# Fitting a nanobody to a helical face of a RelE/ParE toxin

A surface that mixes charged and greasy groups poses a double problem: a binder must cover the nonpolar patches while replacing the water it strips from their polar neighbours. The target here, a type II toxin-antitoxin system RelE/ParE family toxin from Parabacteroides, presented such a site. Aspartates lay among aromatic and aliphatic side chains on a mostly helical face with a short stretch of strand.

Target sequence: MTIKWSKSAKKDLDNIYDFYSNHSEMLATKIYNSLIDDADRLLQFPFMAPKELLLTDEAKEYRSLISNKHYKIIYYVKRNTIRIAAVWDCRQNTKRLKKLFNH

Starting nanobody (VHH) sequence: QVQLVESGGGMVQPGGSLRLSCAASGFTFSDYDMSWVRRAPGKGPEWVSDIYRTGGTKWYADSVKGRFTISRDNAKNTLYLQMNSLKPEDTALYYCARYLGGRRGKADHWGQGTQVTVSS

Predicted starting complex, target first:
């Protein structure tokens, strides 16, 4: 079982770090590491998170893992690979989440 | 007393394989992200690969994707680089490096390096 972060998901991580680093580099580091810690737990338990109800119309079966209270790590499993598609801030409008996947 | 000691380098023909090791001591290895960095003759340092402290999340430079695999054994305080399909362009001194964490930052410690030479 391996884990892969999409280009978009890696950019989400960088953006989250940059947002908090304007206030505290220590806090930004803590949140950044916590997101990766939580995602890497999927290597042991690939299906631990529930299906993402806002994305049920998509061809892929997206799941969302809550991290740091208000982030969703949105992923799907294909064969032996966990594919992280996005890291989403739950405080954002849910219509924006659907747009990211429906284009 | 942070110590990083690389080994496993050598001379190999193009298409060959090598496995590098980095023995870590003097710190809690499992608390730190680790990377491989290389320096070719007459060139500055080039990032090769990173591995997160858990050993799960990994990143690679485009030049080595699909050929190199980074791994770590936190119980043995050892970092590895499996290098397959080696090319003359991979000839360099390879360093194991420790990060302070966060976004891929600058390394704060590295070893003496191990030489890899790929020539026909």

All structures were computer models, and effects on binding were predicted from them, not measured. Numbering runs sequentially along each chain and follows no antibody scheme.

At the start, the binder's CDR2 made most of the contacts, meeting target Trp5, Lys10, Asn33, Ile36, Asp37 and Asp40. From CDR3, Arg103 reached target Tyr17 and Asp18. Each variant was built from the best design so far, called the reference, and compared with it. Changes always refer to the binder.

## 1. T54S+A107L

This variant's predicted affinity seemed far lower than that of the starting design. Binder Thr54 in CDR2 had hydrogen-bonded to target Asp40, while Ala107 in CDR3 had no lasting contact. The variant could not be placed reliably on the target, so its contacts offered no explanation.

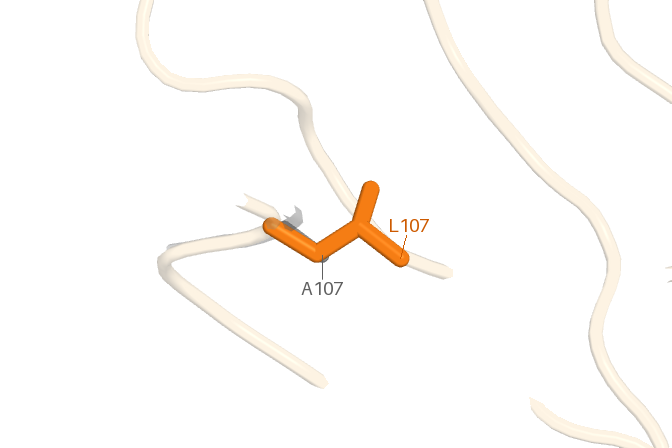
A107L is overlaid on the earlier pose, old side chain gray and new orange, with no target residue (blue in these close-ups) near enough to draw. The close-ups each come from a single predicted structure, whose polar contacts are dashed; the text counts only contacts that most of the models share.

## 2. T57K+R104S

The prediction flagged a possible large loss of affinity. Binder Thr57 in CDR2 had hydrogen-bonded to target Trp5 and Asp40 and rested against Trp5 and Ile36, whereas Arg104 in CDR3 only grazed target Tyr32. No dependable complex emerged. A long, charged lysine plausibly fitted poorly in the threonine's partly nonpolar niche.

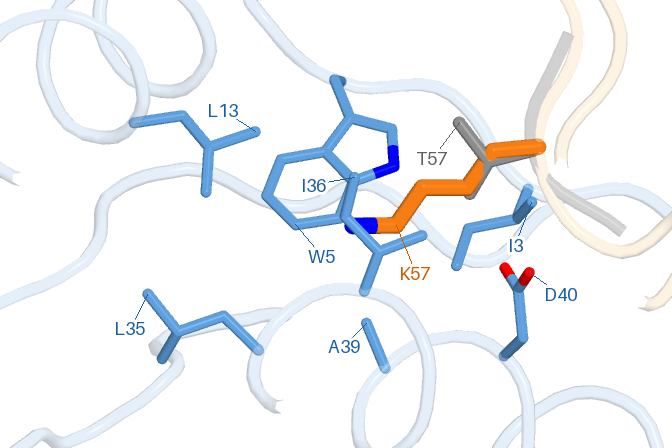
T57K is overlaid on the earlier pose near target Trp5, Ile36 and Asp40.

## 3. Y52L+T57Y

According to the model, this pair likely weakened binding greatly. Binder Tyr52 in CDR2 had lain across target Asn33, Ile36 and Asp37, hydrogen-bonding to Asp37 and the Asn33 backbone. Leucine's side chain cannot make such bonds, and tyrosine at binder position 57 needs much more room than threonine. With the new binding geometry uncertain, neither change could be singled out.

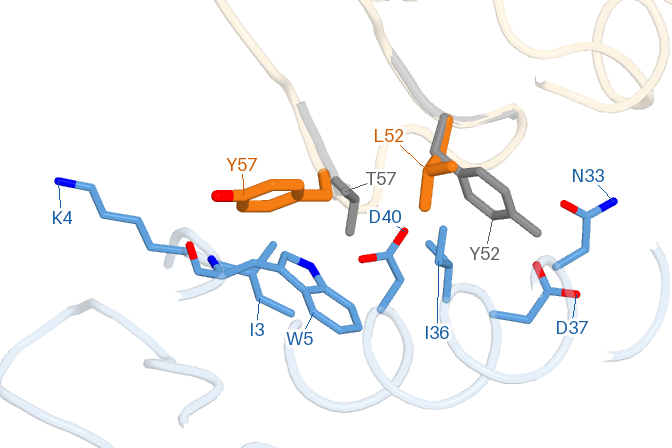
Y52L+T57Y is overlaid on the earlier pose beside target Trp5, Asn33, Ile36, Asp37 and Asp40.

## 4. T54S+Y99A

Computed affinity appeared higher than the reference's. Binder Ser54 kept the hydrogen bond to target Asp40, and neither tyrosine nor alanine at CDR3 position 99 made steady contact. Elsewhere, binder Trp59 gained contact with target Leu13, and binder Arg103 gained packing and a salt bridge with target Asp14.

The loops may have settled differently, through either change. Serine's acceptability here also cast suspicion on A107L in variant 1. T54S+Y99A became the reference.

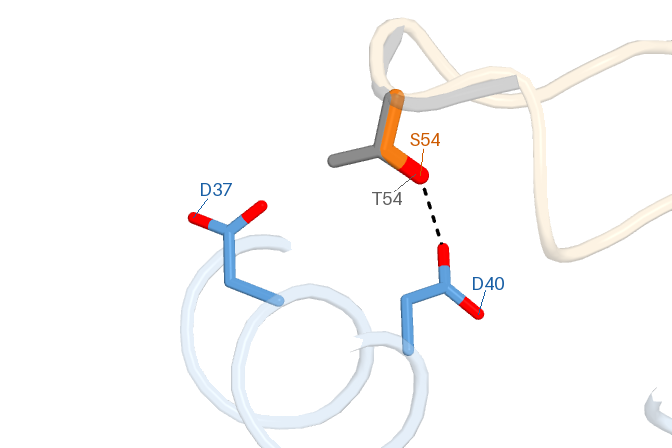
T54S is shown with target Asp37 and Asp40.

## 5. R104G

The prediction pointed to little or no change in affinity, and the reference stood. Binder Arg104 had by now been lying against target Tyr17 and pairing with Asp18; glycine did neither. Binder Arg103 gained packing with target Asp18 but lost it with Tyr32. The missing salt bridge may have been worth little, as is common when water competes for both charges.

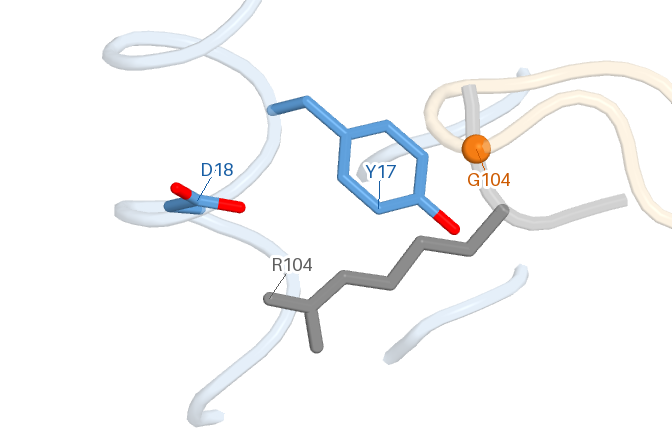
R104G is shown with target Tyr17 and Asp18.

## 6. W59I

By the model's account, W59I likely diminished binding sharply. Binder Trp59 in CDR2 had covered target Trp5, Lys10 and Leu13, and the isoleucine variant found no convincing placement. Since both residues are hydrophobic, this patch probably needed the breadth of the flat indole ring.

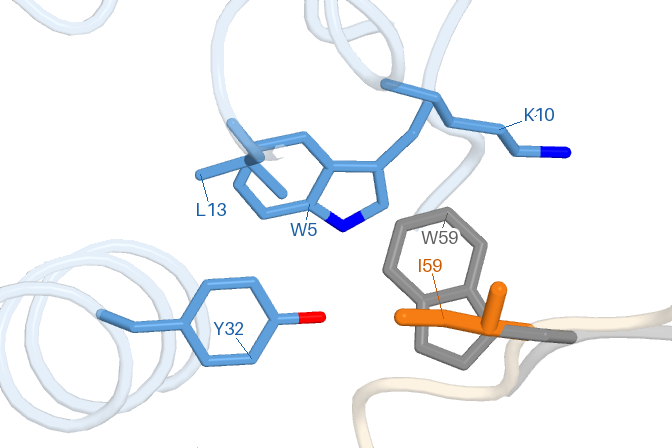
W59I is shown among target Trp5, Lys10, Leu13 and Tyr32.

## 7. Y52A

Modelled affinity seemed higher than the reference's. Alanine gave up binder Tyr52's hydrogen bonds and only brushed target Ile36 and Asp40. The backbone of binder Gly102 gained a hydrogen bond to target Asn33, while binder Arg104 lost its salt bridge to target Asp18.

The tyrosine's bulk may have cost more in overall fit than its bonds repaid: a well-connected residue is not necessarily a helpful one. Y52A was carried forward.

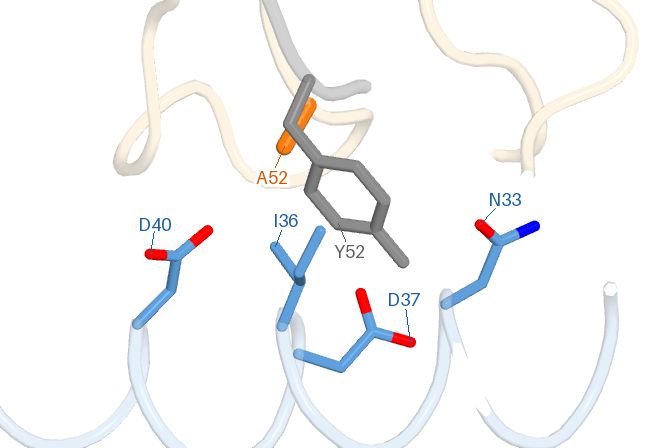
Y52A is shown with target Asn33, Ile36, Asp37 and Asp40.

## 8. S54K+T57M

The calculation signalled a possible steep drop in affinity. Binder Ser54 and Thr57 had both hydrogen-bonded to target Asp40, and their replacement left no trustworthy complex. Lysine might seem a natural partner for aspartate, but short hydroxyl-bearing side chains probably matched the spacing better than these long ones.

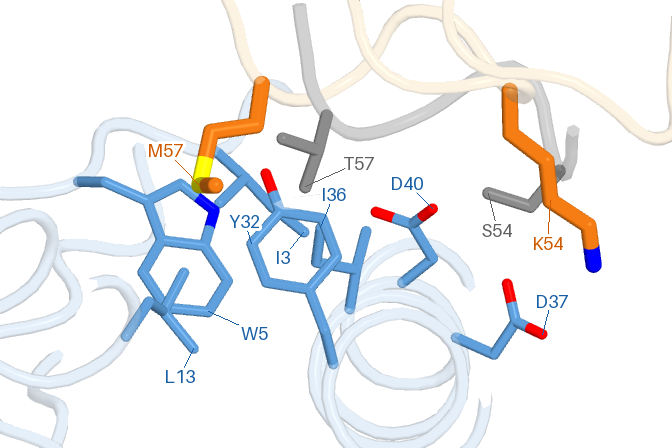
S54K+T57M is shown near target Trp5, Ile36, Asp37 and Asp40.

## 9. T57K+R103I

The model suggested that binding was likely much weaker. Besides replacing binder Thr57, this variant removed Arg103, which had formed salt bridges with target Asp14 and Asp18 and leaned against Tyr17 and Tyr32. Its position on the target was unresolved. T57K, shared with variant 2, was a reasonable suspect, although it was not isolated.

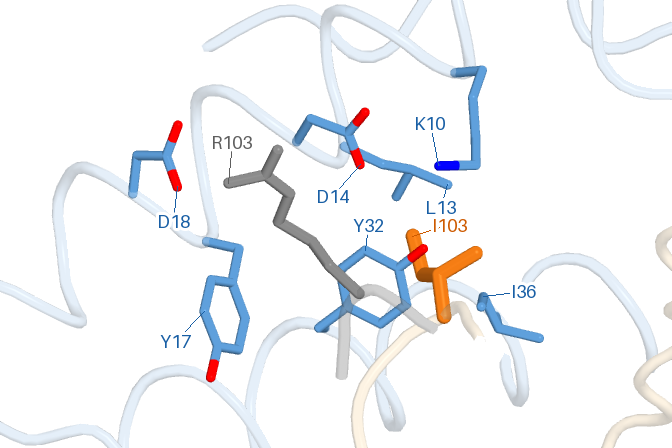
R103I is overlaid on the earlier pose near target Asp14, Tyr17, Asp18 and Tyr32.

## 10. A52F+G56H

Predicted affinity appeared far below the reference's. Both small CDR2 residues had made only glancing contact; now binder Phe52 met target Asn33 and Ile36, and binder His56 met target Leu43. However, binder Thr57 lost its hydrogen bond and packing with target Trp5, and binder Ser54 lost packing with target Asp40. The added bulk apparently displaced more valuable interactions.

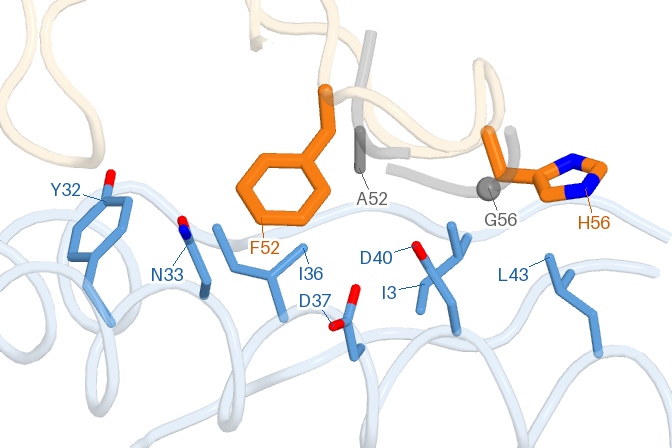
A52F+G56H is shown with target Asn33, Ile36, Asp40 and Leu43.

## 11. D33Y+R103V

A possible loss of affinity was predicted. In CDR1, binder Asp33 had scarcely reached target Asn33, whereas tyrosine hydrogen-bonded to it and lay against both it and target Ile36. Binder Val103 lost the arginine's salt bridges and retained only a faint touch on target Tyr32. The CDR1 contacts may have failed to repay that loss, or tyrosine may itself have fitted awkwardly.

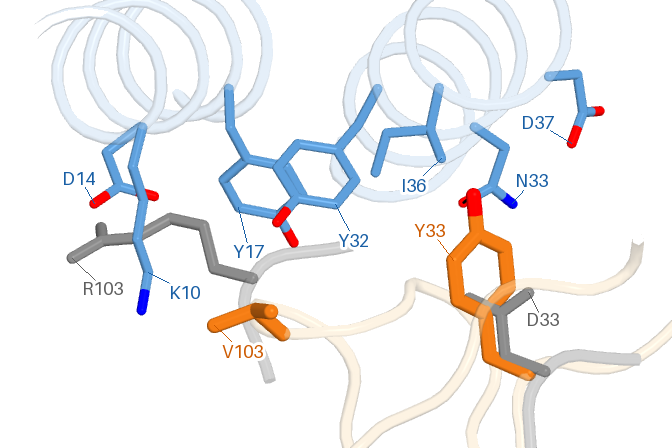
D33Y+R103V is shown with target Asp14, Tyr17, Tyr32, Asn33 and Ile36.

## 12. R53L+G101A

In the model, these changes likely reduced binding severely. Binder Arg53 in CDR2 had formed a salt bridge with target Asp37, and Gly101 in CDR3 had skimmed target Thr29 and Asn33. No reliable arrangement was found. Losing the charge pair was a plausible cause, though alanine could also have restricted the loop.

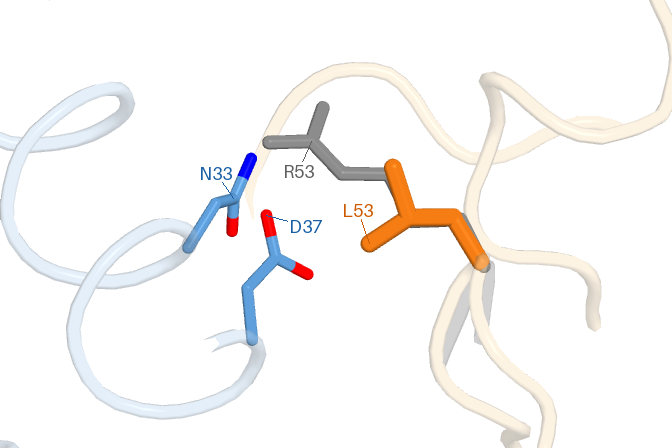
R53L is overlaid on the earlier pose beside target Asn33 and Asp37.

## 13. G56S

Computed affinity seemed much lower than the reference's. Binder Gly56 had sat lightly against target Ile3, Asp40 and Leu43. Serine added a hydrogen bond to that aspartate, but binder Ser54 lost its packing there, and binder Thr57 lost both its backbone bond to it and contact with target Ile36. Even a small side chain apparently disturbed the turn.

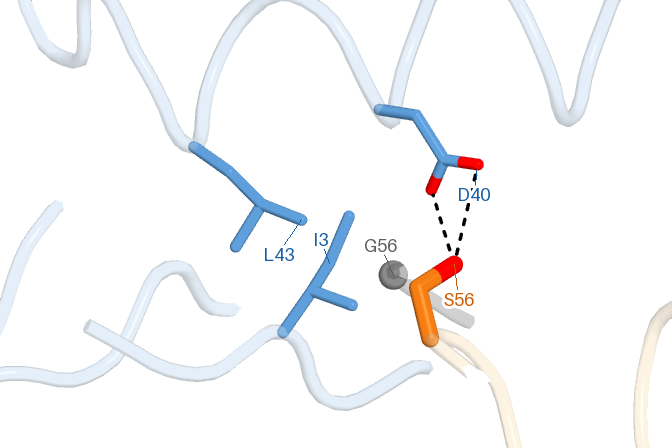
G56S is shown with target Ile3, Asp40 and Leu43.

## 14. G56H

The prediction flagged a possible major loss of affinity. Histidine pressed against target Asp40 and Leu43, but binder Thr57 again lost its backbone bond to target Asp40, and CDR3 contacts shifted. Together with G56S, this suggested a need for glycine's small size or backbone freedom. It also meant that G56H alone might account for variant 10.

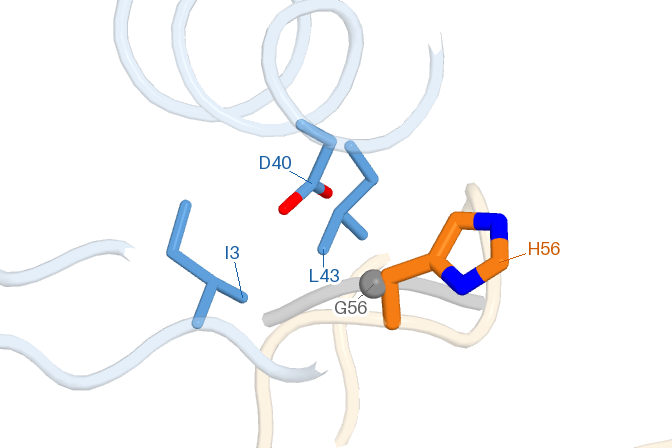
G56H is shown with target Ile3, Asp40 and Leu43.

## 15. K106R+A107L

Going by the model, this pair likely impaired binding greatly. Neither original CDR3 residue had steady contact with the target, and the variant had no credible placement, so contacts did not explain the result. A107L, also present in variant 1, may have altered the loop's shape.

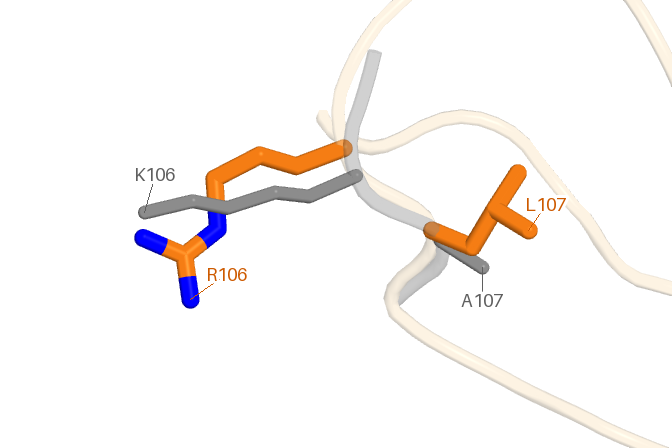
K106R+A107L is overlaid on the earlier pose, with no target residue near enough to draw.

## 16. D33I+R103E

Predicted affinity appeared higher than the reference's. Binder Ile33 nestled against target Tyr32 and Asn33, where aspartate had made little contact. Binder Glu103 surrendered the arginine's salt bridges and merely grazed target Asp14. Binder Arg53 and Trp59 gained packing with target Asn33 and Ile36, respectively. The backbone of binder Leu100 bonded to target Thr29, while that of binder Gly102 released target Asn33.

Glutamate beside an acidic patch is hard to justify by charge, so better nonpolar packing may have outweighed its cost. Neither change was tested alone, and both entered the reference.

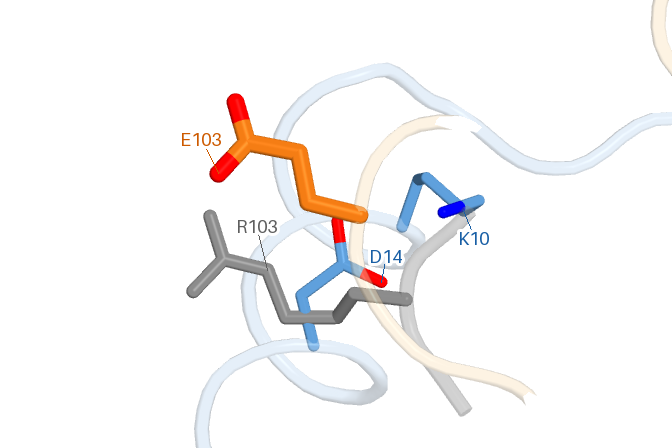
R103E is shown near target Lys10 and Asp14, with the old binder overlaid on the new pose.

## 17. L100Y+G102Y

The calculation indicated a possible large fall in affinity. Binder Tyr102 lay against target Asp14, Tyr17 and Tyr32, which glycine had only brushed. Yet binder Tyr100 lost the backbone bond to target Thr29, and binder Ile33 lost contact with target Asn33. Accommodating the rings perhaps pulled CDR3 from a better path.

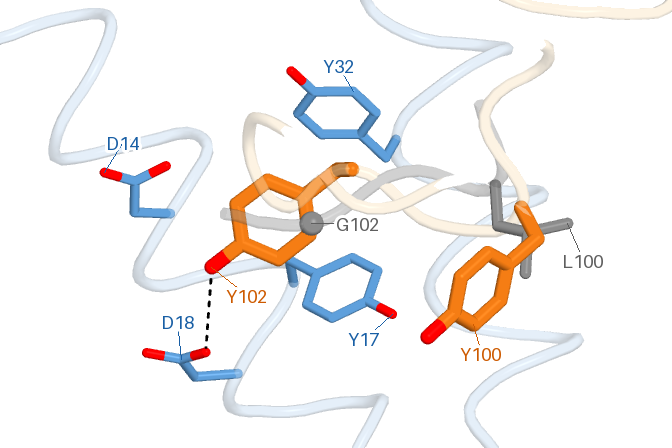
L100Y+G102Y is shown near target Asp14, Tyr17, Asp18 and Tyr32, with the old binder overlaid on the new pose.

## 18. T57F+G102W

According to the model, binding likely became far weaker. Phenylalanine removed binder Thr57's hydroxyl from beside target Trp5 and Asp40, and tryptophan added bulk where binder Gly102 had made light contact. The complex could not be modelled with confidence, and earlier variants made both changes suspect.

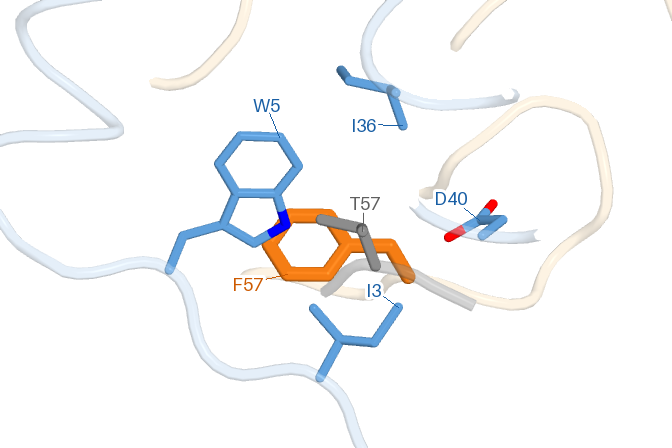
T57F is shown with target Ile3, Trp5, Ile36 and Asp40.

## 19. I33S+G101W

Modelled affinity seemed lower than the reference's. Binder Trp101 made fuller contact with target Tyr17 and Tyr32 than glycine had. However, binder Ser33 gave up isoleucine's packing with target Tyr32 and Asn33, and binder Leu100 lost its backbone bond to target Thr29. The new aromatic contact apparently did not compensate.

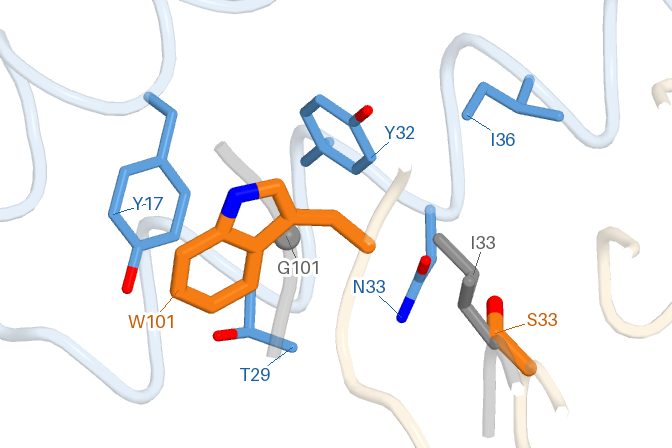
I33S+G101W is shown with target Tyr17, Thr29, Tyr32 and Asn33.

## What this target wants from a binder

The best design overall was variant 16, which carried D33I+Y52A+T54S+Y99A+R103E. It ranked far above the start in predicted binding, and its interface was modelled with confidence.

Final sequence: QVQLVESGGGMVQPGGSLRLSCAASGFTFSDYIMSWVRRAPGKGPEWVSDIARSGGTKWYADSVKGRFTISRDNAKNTLYLQMNSLKPEDTALYYCARALGGERGKADHWGQGTQVTVSS

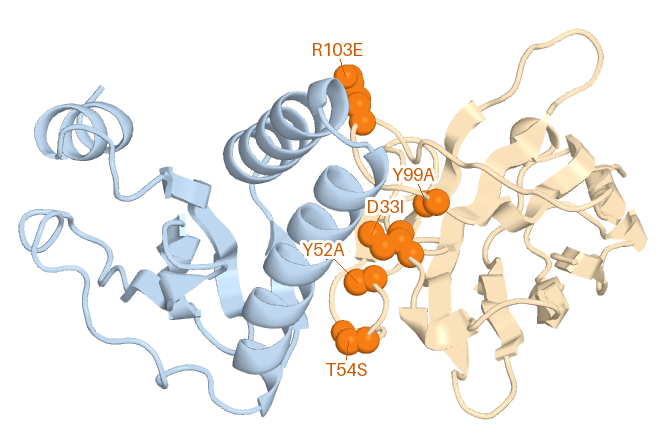
The whole final complex shows the target in pale blue and the binder in pale orange, with side chains that differ from the start as orange spheres.

The predictions favored an interface carried by CDR2. Binder Arg53 supplied a positive charge for target Asp37, and binder Ser54 a small hydroxyl for target Asp40. Binder Thr57 offered compact hydrogen bonding and packing among target Trp5, Ile36 and Asp40, while binder Trp59 spread a broad ring over target Trp5, Lys10, Leu13 and Ile36. Alongside them, the models preferred glycine at binder position 56 and alanine over tyrosine at 52.

Around that core, the favored design set hydrophobic binder Ile33 against target Tyr32 and Asn33. Its CDR3 contributed a backbone bond from Leu100 to target Thr29 and a salt bridge from Lys106 to target Glu25, while salt bridges to target Asp14 and Asp18 appeared dispensable.

The predictions argued against adding a side chain at binder position 56 or shrinking Trp59. With less certainty, because the changes came in pairs, they also disfavored long or aromatic residues at 57, leucine at 53 or 107, and large rings at 100 to 102. New contacts were generally a poor trade when they unsettled the hydrogen bonds around target Trp5 and Asp40.